An exposed phenylalanine marked the site on the target, a DUF6966 domain-containing protein from the Brucella/Ochrobactrum group. Its ring lay near a helix bearing both isoleucines and glutamates, so the surface offered nonpolar and charged partners together. The binder was an 83-residue minibinder. All structures and binding outcomes described here were computed, not measured.

Target sequence: MHPDLATLCSDVDKIVAILRTHNVHGWASVLEKGASEIRLSDFHGVIRILHCYGGMGTLNDIIIYEQDGRLFDALRTRIYQKADAIRAEENTIARAGFNPLT

Starting binder sequence: SEEELEEIEKTLFLLAHIMNMDKRVEWYADKGFKISSEKFAEIVQDAKEKVIDEGFDNKEILDEAIDLAAEKIKEKYPEYIEQ

That phenylalanine, target F43, met binder W27 and Y28 from the first helix and F33 from the following loop. Each trial mutated the best binder so far, called the reference.

In terms of predicted binding, F13K was an improvement over the starting design. The phenylalanine had rested against target P100, whereas the lysine made no lasting contact. The contacts did not explain the gain, though a charged residue may have suited this peripheral position. F13K entered the reference.

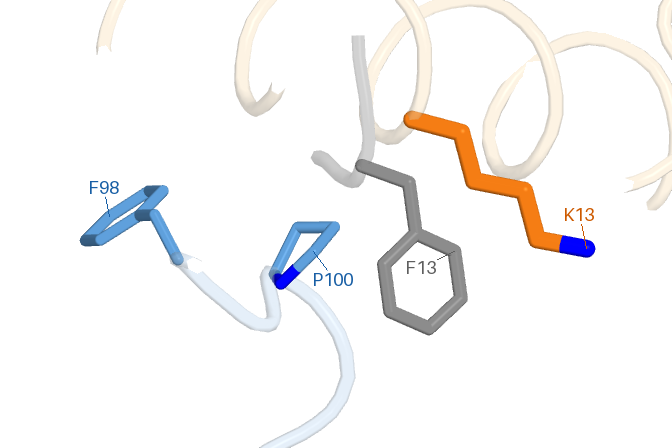
F13K near target F98 and P100, with the old side chain in gray, the new one in orange and target residues in blue. Throughout, dashed lines are the polar contacts of just the one model drawn; only those that persist from model to model count as bonds in the text.

The next mutation was K23R, and predicted binding was essentially unchanged. The lysine had lain against target I93, which the arginine only grazed. The swap preserved a long, positively charged side chain, and it was not retained.

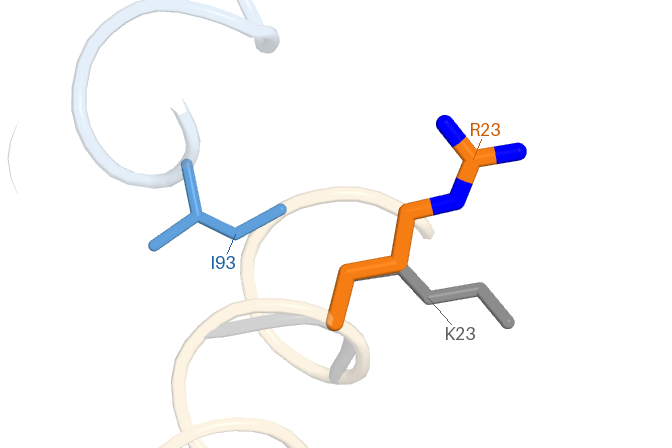
K23R beside target I93.

Computed for A16I+W27Y+K31H: much weaker binding. The variant could not be placed reliably on the target. In the reference, A16 had touched target F98, while W27 had covered target F43, I86, E89, E90 and I93 and hydrogen-bonded to E89. K31 had lain against target H2 and formed salt bridges with D4 and E89. A smaller ring at 27 and a shorter side chain at 31 could both have hurt, but the effects were inseparable. The reference stood.

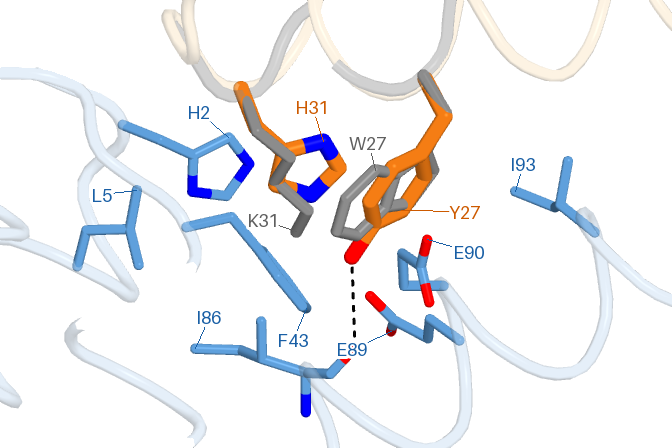
W27Y and K31H among target H2, L5, F43, I86, E89, E90 and I93.

For predicted binding, K31G was a long step backward, and it was discarded. No dependable arrangement of the complex emerged. Glycine had nothing with which to reach target H2, D4 or E89, and its flexibility may also have loosened the end of the binder's helix.

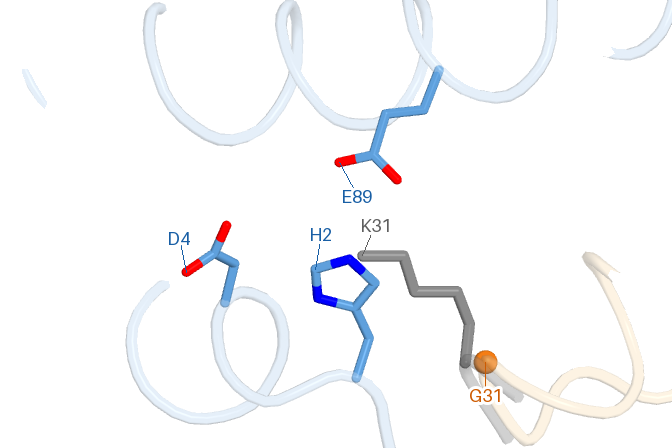
K31G near target H2, D4 and E89.

With L12N, predicted binding declined. The leucine had leaned on target P100, but the polar asparagine did not, and binder A16 lost its contact with target F98. A new hydrogen bond from binder H17 to the backbone of target G97 apparently failed to repay the lost nonpolar packing. L12 stayed.

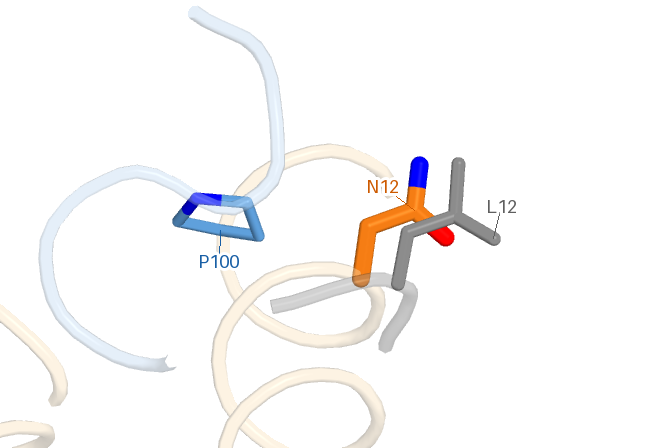
L12N beside target P100.

The calculation for H17N gave tighter binding. Neither the histidine nor the asparagine engaged the target consistently, so any cause was probably indirect. H17N joined F13K in the reference.

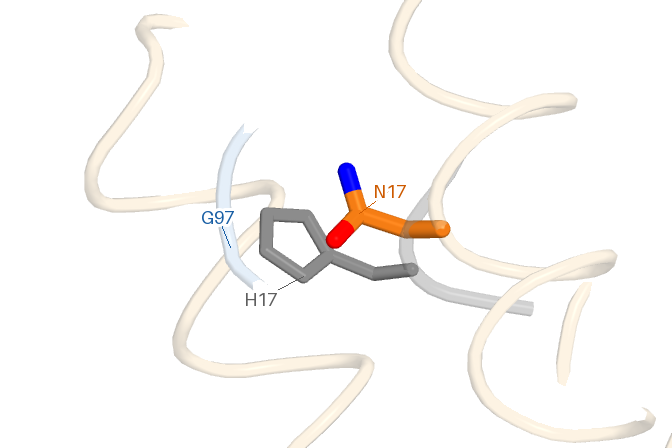
H17N near target G97.

In the predictions, Y28I fell far behind the reference and was dropped. The tyrosine had set its ring against target F43 and E90 and hydrogen-bonded to E90. Isoleucine, branched close to the backbone and wholly nonpolar, left the complex without a reliable model.

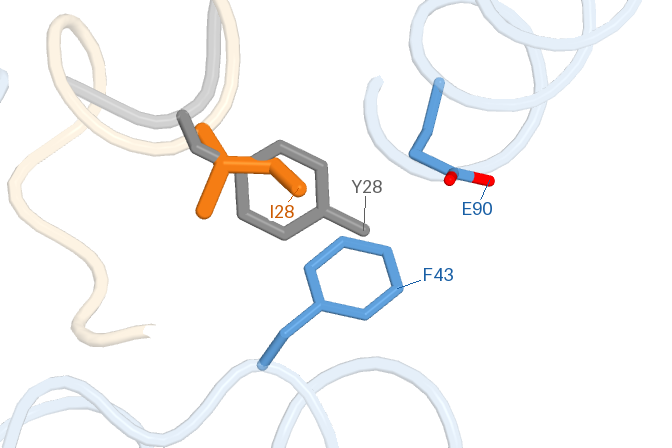
Y28I beside target F43 and E90.

The binder next received W27L+F33H+K50L, and predicted binding fell steeply. Its position on the target became uncertain. Leucine lacked the breadth and hydrogen-bond donor of W27. Histidine put a more polar ring where F33 had nestled against target L5, S41, D42 and F43, and K50L removed the amine that had bonded to the backbone of target A94. Any of these might have mattered, and none was kept.

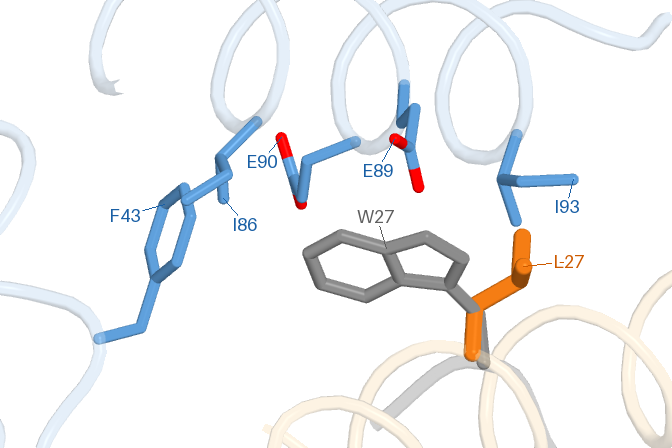
W27L, with the variant laid onto the earlier design's pose, among target F43, I86, E89, E90 and I93.

Computed for Y28N: roughly unaltered binding. The asparagine gave up the tyrosine's contacts with target F43 and E90, while binder N20 gained a hydrogen bond to the backbone of target I93, perhaps in compensation. The ring was therefore dispensable in this setting, suggesting that isoleucine had suffered from its own shape or nonpolar character. The reference kept Y28.

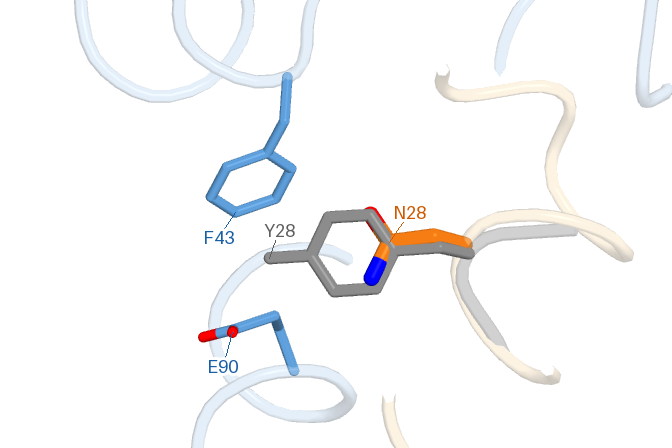
Y28N beside target F43 and E90.

As modelled, R24K was a step backward in binding. Like the arginine, the lysine lay against target I93 and A94, and it added a salt bridge with E90. However, binder K50 lost its hydrogen bond to the backbone of target A94. The new charge pair may have come at the expense of the surrounding fit, and R24 remained.

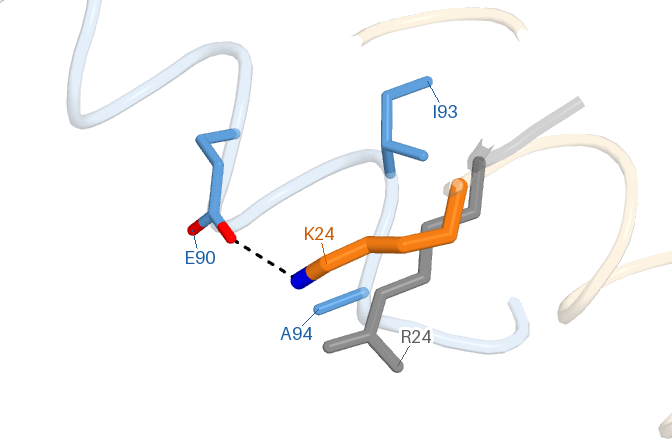
R24K among target E90, I93 and A94.

Another trial introduced K31A, and the outcome was a large decline in predicted binding. The alanine still touched target H2 and formed a backbone-to-backbone hydrogen bond with it, but the salt bridges to D4 and E89 were gone. Because alanine favors helices, this loss suggested that position 31 needed side-chain reach as well as a stable backbone. It was rejected.

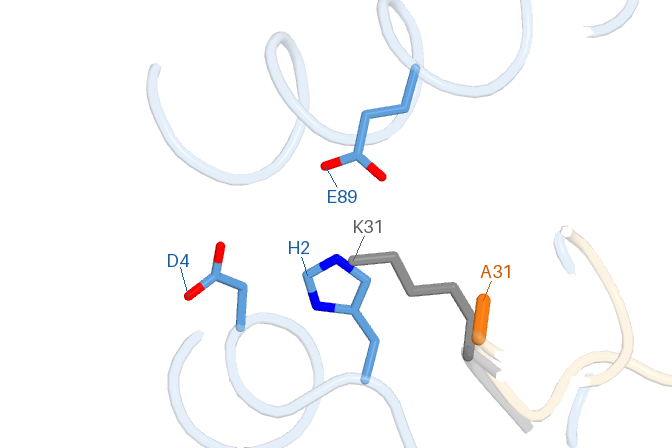
K31A near target H2, D4 and E89.

The prediction for N20Q+R24K+W27P was much weaker binding, with no trustworthy placement on the target. N20 had only brushed target A96, and R24K had already proved unfavorable alone. Proline removed the tryptophan's broad contact and probably distorted the helix, making it a likely contributor, although the trial did not isolate it. The set was abandoned.

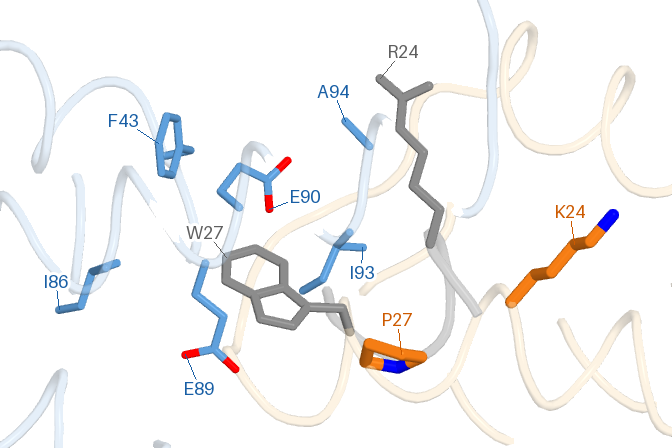
W27P and R24K among target F43, I86, E89, E90, I93 and A94.

In terms of computed binding, K34L was neither a gain nor a loss. Both residues lay against target S41 and hydrogen-bonded to it backbone to backbone, an interaction that needed no particular side chain. K34 was left in place.

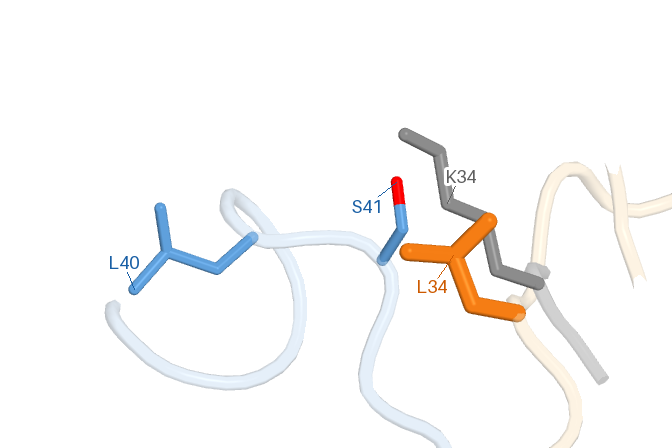
K34L beside target L40 and S41.

The binder was then given I8A+N20Q+K31Y, and predicted binding improved. Position 8 had no persistent target contact before or after. The longer Q20 settled against target A96 and hydrogen-bonded to the backbone of I93. Y31 surrendered the lysine's salt bridges but spread across target H2, L5, I86 and E89, with a hydrogen bond to E89. Its ring and hydroxyl plausibly suited this mixed surface, showing that a positive charge was not required, although no single mutation could be credited. All three entered the reference.

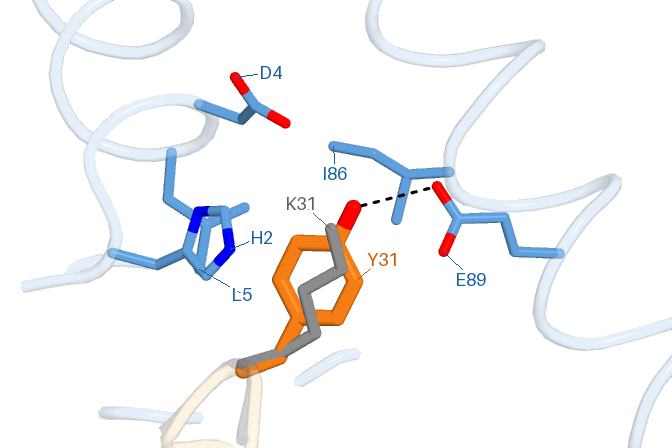
K31Y among target H2, D4, L5, I86 and E89.

Computed for R24K on this new reference: much weaker binding. The lysine again formed a salt bridge with target E90 and touched A94, but it left I93, and binder Q20 lost its bond to that residue's backbone. In both backgrounds, then, the salt bridge coincided with the loss of a neighboring hydrogen bond. Arginine was retained.

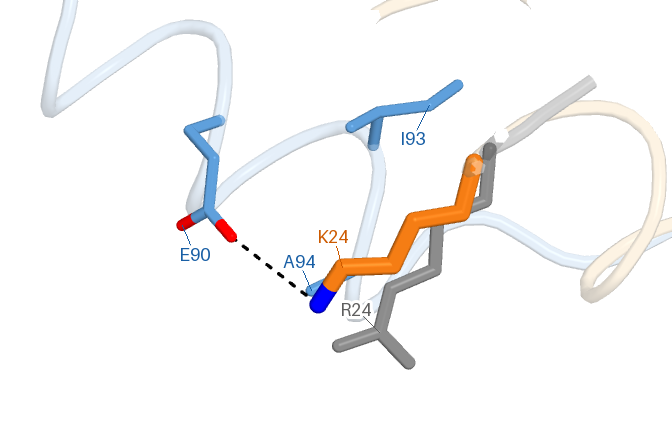
R24K among target E90, I93 and A94.

For modelled binding, E9M+K23F+Y31N was a major step backward. Position 9 stayed clear of the target, and F23 lay against target I93 and F98, where the lysine had only skimmed I93. N31 scarcely reached target H2 and L5 and lost I86 and E89. This fitted the earlier results with short residues at 31, though the other mutations may have contributed. The reference was unchanged.

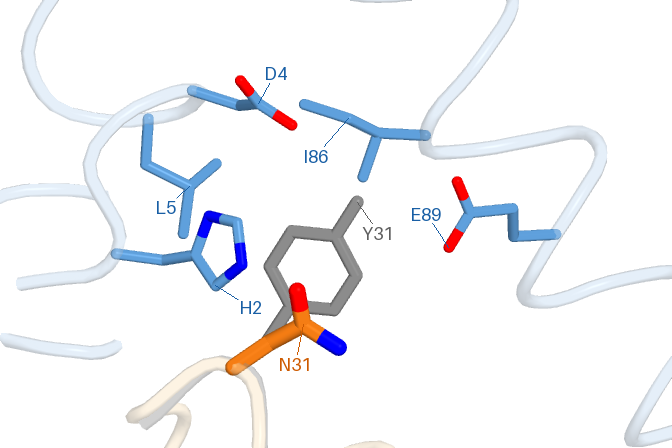
Y31N among target H2, D4, L5, I86 and E89.

The best design overall carried I8A+F13K+H17N+N20Q+K31Y. It was predicted to bind far better than the start, with a confidently modelled interface in which binder K39 also formed a salt bridge with target E90 and binder K50 now bonded to the backbone of target A96.

Final binder sequence: SEEELEEAEKTLKLLANIMQMDKRVEWYADYGFKISSEKFAEIVQDAKEKVIDEGFDNKEILDEAIDLAAEKIKEKYPEYIEQ

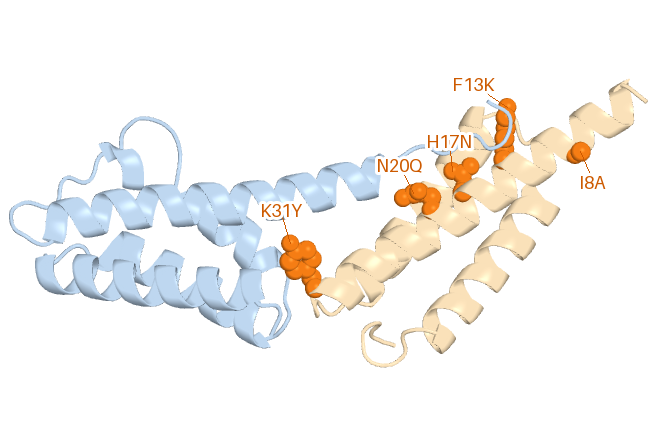
The whole final complex, with the target in pale blue, the binder in pale orange and side chains that differ from the start as orange spheres.

The predictions favored an aromatic center, with binder W27 spanning target F43 and the helix from I86 to I93, and F33 against target L5 and F43. Both were replaced only in combinations, so their importance was inferred. Position 31 needed a long side chain with a polar tip able to reach target E89, either lysine or, in the best design, tyrosine. Arginine was preferred at 24, against target I93 and A94, with Q20 and K50 hydrogen-bonding to the nearby target backbone. Leucine was preferred to asparagine at 12. Position 28 accepted tyrosine or asparagine, position 34 appeared to work through its backbone, and lysine at 13 and asparagine at 17 were favored without steady contact. The choices to avoid were short residues at 31, isoleucine at 28, lysine at 24 despite its salt bridge and, probably, any loss of the tryptophan at 27.